A minibinder against a bacterial calcium/calmodulin-dependent protein kinase II association domain

An arginine on a target loop was the most distinctive residue of this site, offering both a charged tip for acidic partners and a long stem for nonpolar ones. The target was a bacterial calcium/calmodulin-dependent protein kinase II association domain, and the binder a helical miniprotein of 93 residues. All structures and outcomes here were computational predictions, untested by experiment.

Target sequence: MAASVTDELLQLNQTLLNAIISGDWATYESLCDPSITCFEAEARGQLVAGMAFHKYYFDLPGTPQKPAKVVTMSQPHVRLLGDSGAVLTYVRLNQSLDSAGGPQTSRVEETRVWQKMGGAWKHVHFHRSTHT

Starting binder sequence: SRMIVAKRDKREIRRFIARISREMEKNPHVSKLERKRGRKLLKKLRAEVGKKLMDPQNFITLGLLVIALLVYNPKAEKILEITEAMVIEAQAV

Predicted starting complex, target first:
Amino acid sequence: MAASVTDELLQLNQTLLNAIISGDWATYESLCDPSITCFEAEARGQLVAGMAFHKYYFDLPGTPQKPAKVVTMSQPHVRLLGDSGAVLTYVRLNQSLDSAGGPQTSRVEETRVWQKMGGAWKHVHFHRSTHT
Amino acid sequence: SRMIVAKRDKREIRRFIARISREMEKNPHVSKLERKRGRKLLKKLRAEVGKKLMDPQNFITLGLLVIALLVYNPKAEKILEITEAMVIEAQAV
């Protein structure tokens, strides 16, 4: 039972990450609760609340930063919080193309929180950070 | 939810918006694209402050979008600091 739920959450989180790198707003929005919160570098330490901040990034015309081609969760861990909560932790590896067309890999740390709401798991919070 | 914001607080926020605009326009290291997108965000910030019933969530989001626009520009630190101060001030309203 727990292993099956863990596999489901890992699959949902991978779907979320793939939606991010492909600019698939419909999939991203469907996986997130509208009350989502986050900390990430783009807000320089301020708490982000709601979907509008994330929609701005998905809607950027001509995406001036090249998105990653592949996103991988390195050694993911799933912590179940009873029947309706989960914390996912991992190092996110983003592979993109440099100016010469070769692979370029970056990494960040992510914590993502999922909550089961109305029978479906929804993404409700994340924290993305980097090494110092 | 939307709220009525005191005239003094609106005046302070408008001063922040004006400072951000001046610093963005005068900085030779802000690109043409960053400047164009920044002007659109500042127009939206001014419009939100001008509402009788201001939406503080929308205002804070717009401020964070100015930060996001410039966060990876190493020559924009002053603009980022002023914008951060504005967001903090707005959260205290």
């Amino acid at each position: 039972m727990a292993a099956s739920v863990t596999d489901e959450l890992l699959q949902l989180n991978q779907t979320l990450l793939n939606a991010i790198i492909s600019g698939d707003w419909a999939t991203y929005e469907s996986l997130c609760d509208p009350s989502i919160t986050c900390f990430e570098a783009e807000a320089r330490g301020q708490l982000v609340a709601g979907m509008a901040f994330h929609k701005y990034y998905f809607d950027l015309p001509g995406t001036p930063q090249k998105p990653a081609k592949v996103v991988t969760m390195s050694q993911p861990h799933v912590r179940l919080l009873g029947d309706s909560g989960a914390v996912l932790t991992y190092v996110r590896l983003n592979q993109s193309l440099d100016s010469a067309g070769g692979p370029q890999t970056s990494r960040v740390e992510e914590t993502r929180v999922w909550q089961k709401m109305g029978g479906a798991w929804k993404h409700v919070h994340f924290h993305r950070s980097t090494h110092t | 939810s939307r709220m009525i914001v005191a005239k003094r607080d609106k005046r302070e926020i408008r001063r922040f918006i004006a400072r951000i605009s001046r610093e963005m326009e005068k900085n030779p290291h802000v690109s043409k694209l960053e400047r164009k997108r920044g002007r659109k965000l500042l127009k939206k910030l001014r419009a939100e402050v001008g509402k009788k019933l201001m939406d503080p969530q929308n205002f804070i989001t717009l401020g964070l979008l100015v930060i996001a626009l410039l966060v990876y520009n190493p020559k924009a630190e002053k603009i980022l600091e002023i914008t951060e101060a504005m967001v903090i001030e707005a959260q205290a309203v």

In the starting model, target Arg44 formed salt bridges with binder Glu77 and Glu84 and lay against binder Ile67, Val71 and Leu80. The binder's third helix presented Leu64, Leu65 and Ala68 to an aromatic patch of target Phe53, Tyr56 and Tyr57. Just beyond that helix, binder Tyr72 hydrogen-bonded to target Glu42. Each variant was made from the baseline, meaning the best design up to that point.

Changing binder Ala68 to Thr ranked lower than the start. The alanine had sat against target Phe53 and Tyr57, with its backbone hydrogen-bonded to the latter. The variant could not be placed reliably, so I can only infer that a branched, polar side chain suited this close approach less well than a methyl group.

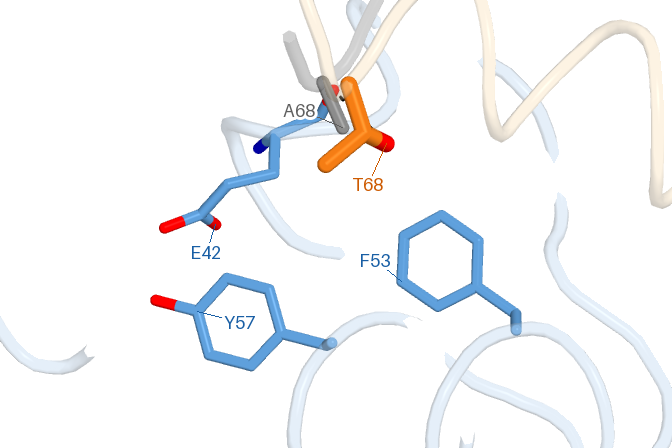
Binder Ala68 to Thr, with the old side chain gray, the new one orange, and target Glu42, Phe53 and Tyr57 blue. The close-ups each come from a single predicted structure, whose polar contacts are dashed; the text counts only contacts that most of the models share.

Binder Val71 to Tyr left the ranking about where it was. At the end of the third helix, the valine had touched target Glu42 and Arg44, and the tyrosine kept both while reaching target Ala41. There seemed to be room for a ring but little reward for it, and valine stayed.

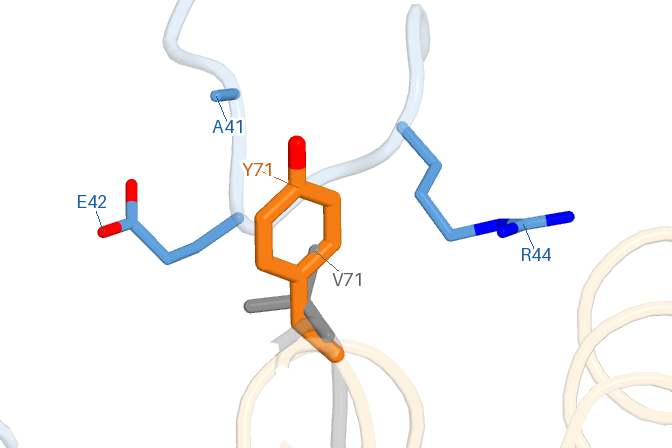
Binder Val71 to Tyr beside target Ala41, Glu42 and Arg44.

A variant combining Glu84 to Leu and Ile88 to Ser, both in the binder's fourth helix, ranked far worse. The glutamate had leaned on target Arg44 and paired with its charge, whereas the isoleucine had only grazed target Gln46. No dependable complex emerged. Losing the salt bridge was a plausible cause, although serine could also have weakened the helix.

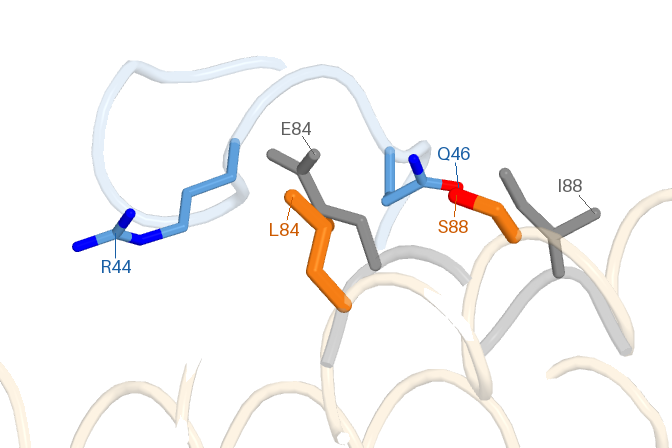
Binder Glu84 to Leu and Ile88 to Ser, with target Arg44 and Gln46.

With binder Leu64 to Val, the modelled interface was neither better nor worse to any clear degree. The shorter side chain kept target Gln46 and Phe53 and exchanged target Val48 for Ala43. Elsewhere, binder Arg37, Leu41 and Thr61 picked up contacts, while binder Glu84 lost its packing against target Arg44. These shifts may have cancelled out, and the leucine was retained.

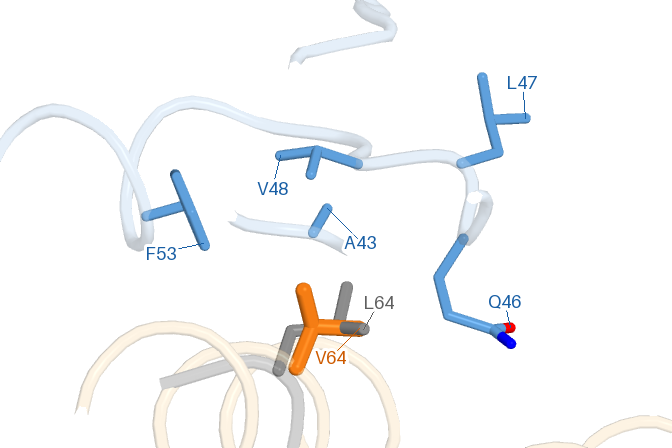
Binder Leu64 to Val among target Ala43, Gln46, Leu47, Val48 and Phe53.

Binder Leu65 to Met ranked far higher. The leucine had rested on target Phe53 and Tyr56, and methionine covered both and extended to Ala52 on the same target helix. Binder Leu41 also met target Tyr56, although binder Ala68 lost its contacts with target Tyr57. A long, flexible side chain with a polarizable sulfur probably followed this aromatic surface better than a forked one. This variant became the baseline.

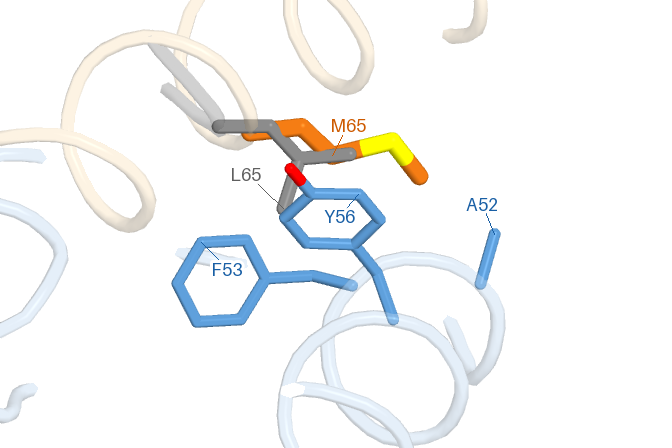
Binder Leu65 to Met against target Ala52, Phe53 and Tyr56.

Pairing Met65 to Tyr with Tyr72 to Met in the binder made the modelled interface deteriorate sharply. The substitutions put a rigid ring where methionine had fitted the target helix, and removed the loop tyrosine that had bonded to target Glu42 and touched target Pro64. Either could have done the damage, and the variant's placement was too uncertain to say more.

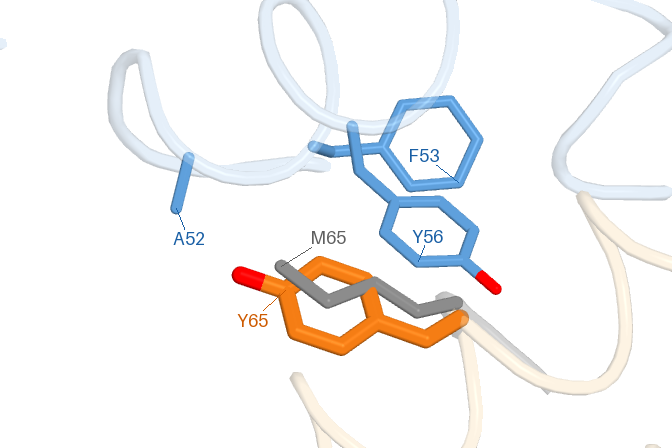
Binder Met65 to Tyr, shown with target Ala52, Phe53 and Tyr56.

The binder carrying Leu41 to Tyr and Ile88 to Thr was predicted to bind much more weakly. Position 41, in its second helix, lay against target Tyr56 before and after, and position 88 still only brushed target Gln46. The contacts did not explain the loss.

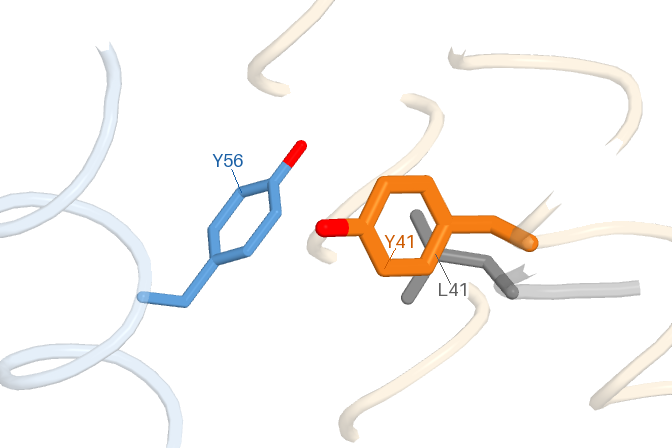
Binder Leu41 to Tyr next to target Tyr56.

Binder Val71 to Gly together with Glu84 to Asp ranked far lower. Glycine gave up the valine's contacts with target Glu42 and Arg44, while aspartate kept the salt bridge to that arginine but no longer lay along it. Binder Tyr72 gained a contact with target Thr63. I suspected thinner packing around the arginine, perhaps with fraying of the helix at the glycine, but the two substitutions were not separated.

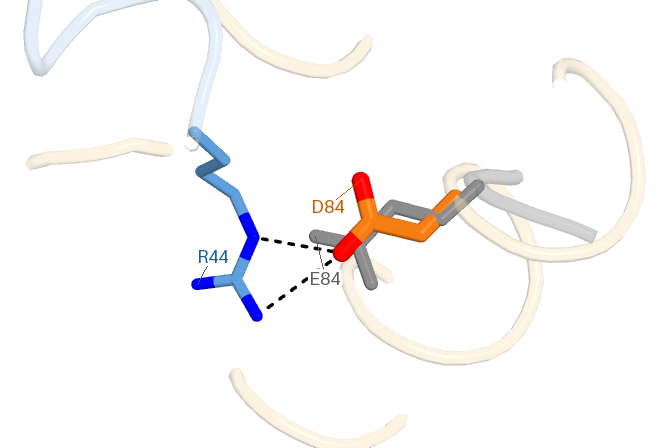
Binder Glu84 to Asp facing target Arg44.

On its own, binder Met65 to Ile ranked worse. Isoleucine held on to target Tyr56 but lost Ala52 and Phe53, and a renewed contact between binder Ala68 and target Tyr57 did not compensate. Since leucine, isoleucine and methionine are all hydrophobic, reach and shape appeared to be what distinguished them here.

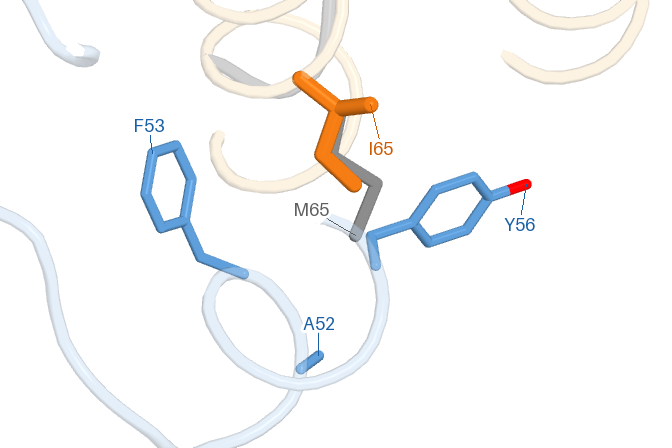
Binder Met65 to Ile alongside target Ala52, Phe53 and Tyr56.

The ranking hardly moved with binder Gln57 to Met. This third-helix glutamine had hydrogen-bonded to the backbone of target Ala49 in the starting model, but in the baseline it made only a glancing contact, as did the methionine. The position looked peripheral, and the substitution was not kept.

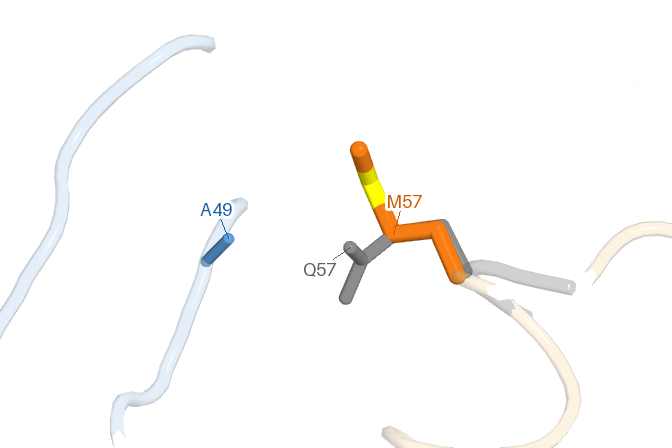
Binder Gln57 to Met near target Ala49.

Substituting binder Val71 to Asp gave a far worse ranking. The aspartate formed a salt bridge with target Arg44, but the valine's packing against that residue and target Glu42 disappeared. Along the helix, binder Leu64, Ile67 and Ala68 lost target Val48, Ala43 and Phe53, respectively. A carboxylate was probably costly to bury so near the target's own glutamate, and the new charge pair did not make up for the lost fit.

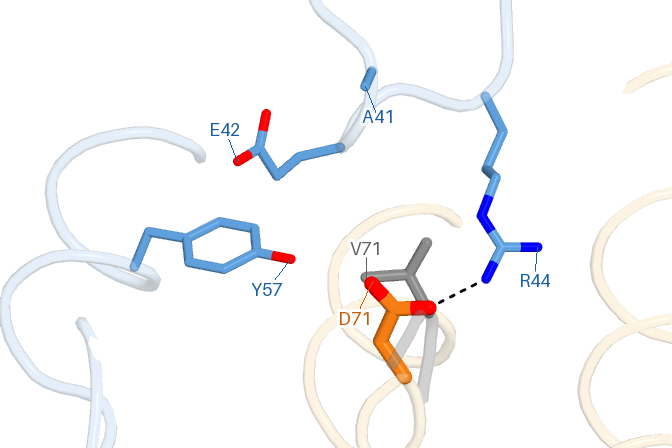
Binder Val71 to Asp with target Ala41, Glu42, Arg44 and Tyr57.

The modelled interface deteriorated greatly with binder Tyr72 to Lys and Leu80 to Pro. Neither new residue held a consistent contact, so the tyrosine's interactions with target Glu42 and Pro64 were gone, along with the leucine's against target Arg44. The third helix also traded its contacts with target Val48 and Ala43 for others nearby. Proline inside the fourth helix may have distorted it, though the missing tyrosine could have mattered as well.

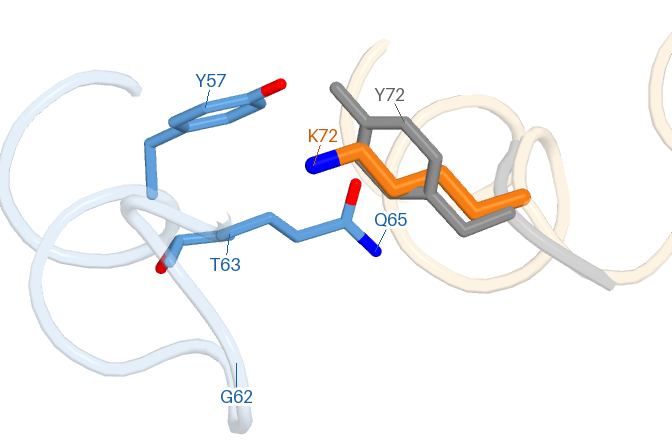
Binder Tyr72 to Lys, with the old binder laid onto the new pose and target Tyr57, Gly62, Thr63 and Gln65 drawn.

The combination of binder Ile13 to Leu and Glu84 to Asp ranked higher. Position 13, in the first helix, had no lasting contact with the target in either form, and aspartate kept both the packing and the salt bridge that glutamate had made with target Arg44. The contacts therefore offered no explanation, and neither substitution could be credited alone. Both entered the baseline. Aspartate was evidently acceptable here, which cast more suspicion on the glycine it had accompanied earlier.

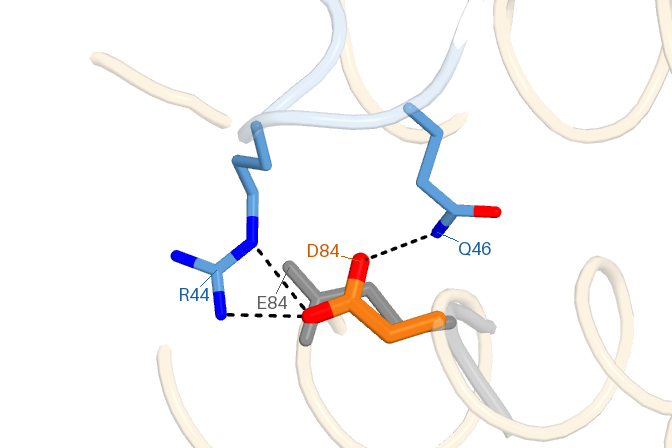
Binder Glu84 to Asp beside target Arg44 and Gln46.

With Leu64 to Ile and Ala68 to Leu, the binder was predicted to bind far more weakly. Isoleucine kept its predecessor's partners and added target Ala43. The new leucine spread across target Glu42, Phe53, Tyr56, Tyr57 and Leu60, but the alanine's main-chain hydrogen bond to the backbone of target Glu42 was lost. More contact did not mean a better fit. Extra bulk at binder position 68 may have held the backbones apart, consistent with the threonine result, though the isoleucine could have contributed.

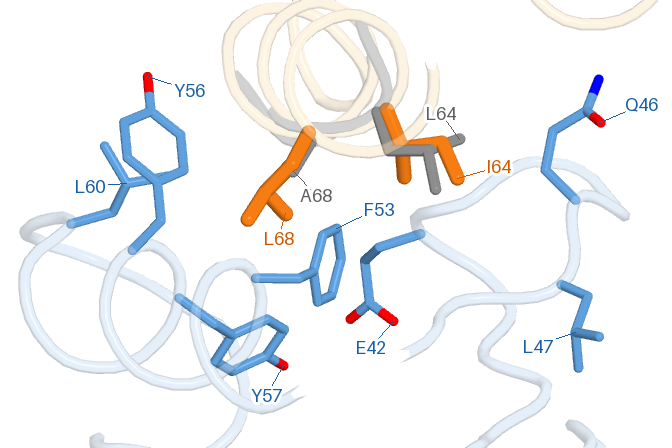
Binder Leu64 to Ile and Ala68 to Leu amid target Glu42, Gln46, Leu47, Phe53, Tyr56, Tyr57 and Leu60.

Binder Met65 to Ile combined with Tyr72 to Lys ranked much lower, and yielded no trustworthy arrangement of the two chains. Isoleucine had already fallen short on the target helix by itself. Removing the tyrosine that met target Glu42 and Pro64 probably compounded the problem.

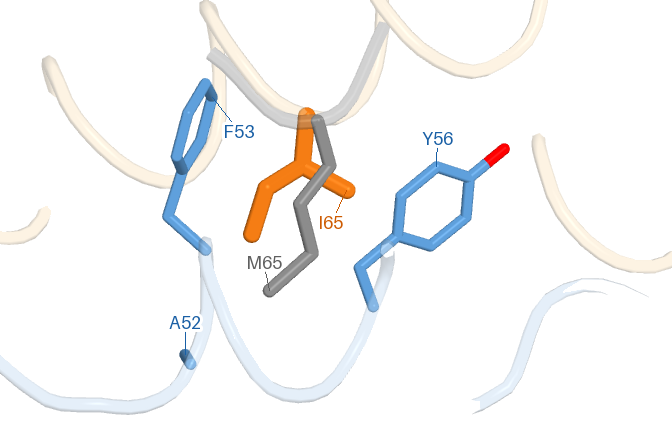
Binder Met65 to Ile, drawn with target Ala52, Phe53 and Tyr56.

The single substitution of binder Leu80 to Pro ranked far worse. The leucine had flanked target Arg44, and the variant could not be positioned with confidence. Proline lacks the amide hydrogen needed for helical hydrogen bonding, so it probably disturbed the segment carrying binder Glu77 and Asp84 as well as removing a nonpolar contact.

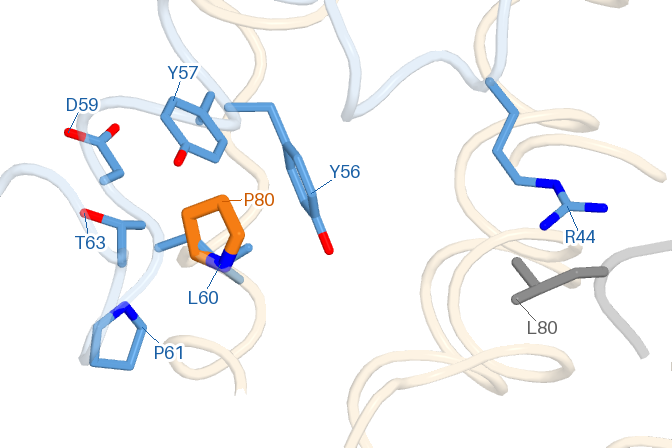
Binder Leu80 to Pro, with the variant laid onto the earlier design's pose near target Arg44, Tyr56, Tyr57, Asp59, Leu60, Pro61 and Thr63.

Making Tyr72 to Phe and Asp84 to Glu in the binder caused a large drop in rank. Phenylalanine still lay against target Glu42 and Pro64 but had no hydroxyl to bond to the glutamate. At binder position 84, the interactions with target Arg44 persisted. The missing hydrogen bond was the visible difference, but the variant also undid part of the earlier beneficial pair, so the blame could not be assigned.

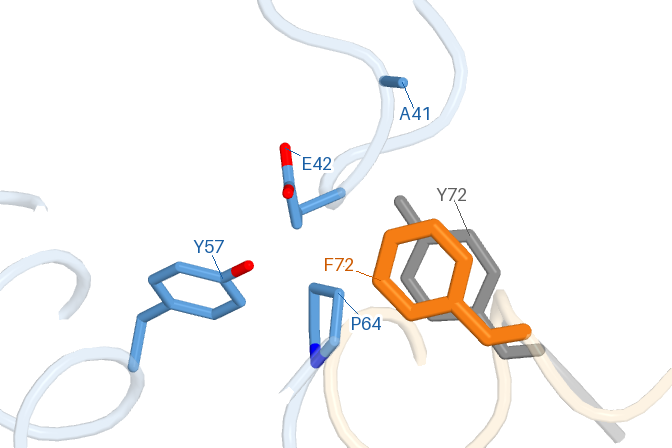
Binder Tyr72 to Phe with target Ala41, Glu42, Tyr57 and Pro64.

Binder Tyr72 to Gln with Gln91 to His ranked lower. The new glutamine merely skimmed target Tyr57, leaving target Glu42 and Pro64, and the histidine lost a faint contact with target Gln46. Binder Asp84 gained a backbone hydrogen bond with target Gln46, but the main-chain bond from binder Ala68 to target Glu42 vanished, as did some third-helix packing. This again suggested that the tyrosine helped to seat the binder.

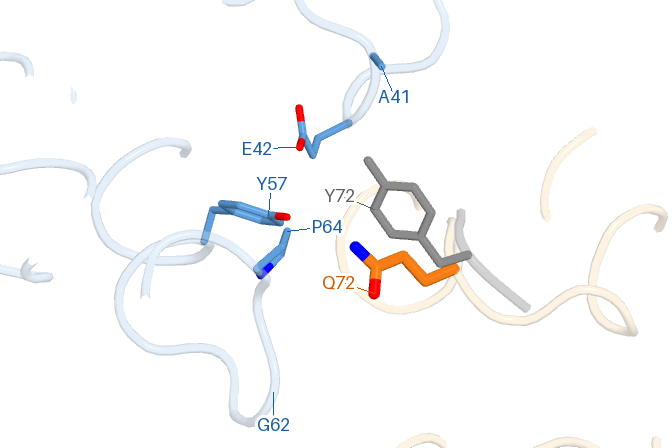
Binder Tyr72 to Gln near target Ala41, Glu42, Tyr57, Gly62 and Pro64.

The best design overall carried Ile13 to Leu, Leu65 to Met and Glu84 to Asp. It ranked far better than the start, and its interface was predicted with confidence.

Final binder sequence: SRMIVAKRDKRELRRFIARISREMEKNPHVSKLERKRGRKLLKKLRAEVGKKLMDPQNFITLGLMVIALLVYNPKAEKILEITDAMVIEAQAV

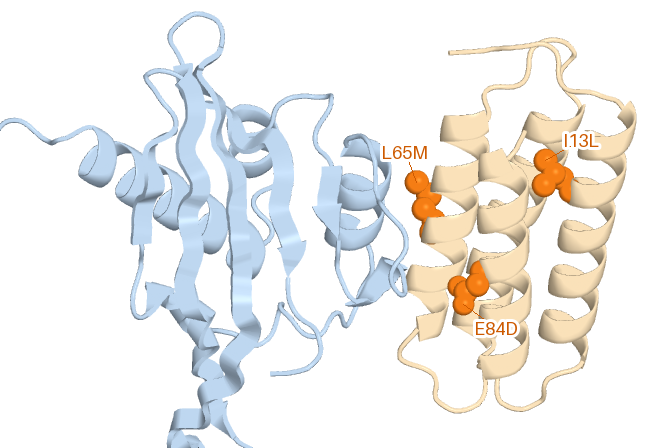
The whole final complex, with the target pale blue, the binder pale orange, and the substituted binder side chains Leu13, Met65 and Asp84 as orange spheres.

The predictions favored a binder whose third helix lay closely along the target's aromatic patch. The clearest preference was for flexible methionine at binder position 65, spanning target Ala52, Phe53 and Tyr56, over branched leucine or isoleucine. Binder position 64 accepted leucine or valine, while position 68 did best as a small alanine, with its backbone bonded to that of target Glu42. At binder position 72, the models favored tyrosine, with a ring for packing and a hydroxyl for target Glu42. Every variant replacing it ranked lower, although each carried a second substitution.

Around target Arg44, the predictions favored nonpolar cover from binder Ile67, Leu80 and a valine or tyrosine at position 71, with acidic partners at binder positions 77 and 84. The things to avoid were an acid or, probably, glycine at binder position 71, proline in the fourth helix, added bulk at position 68, and any new contact gained at the expense of that close fit.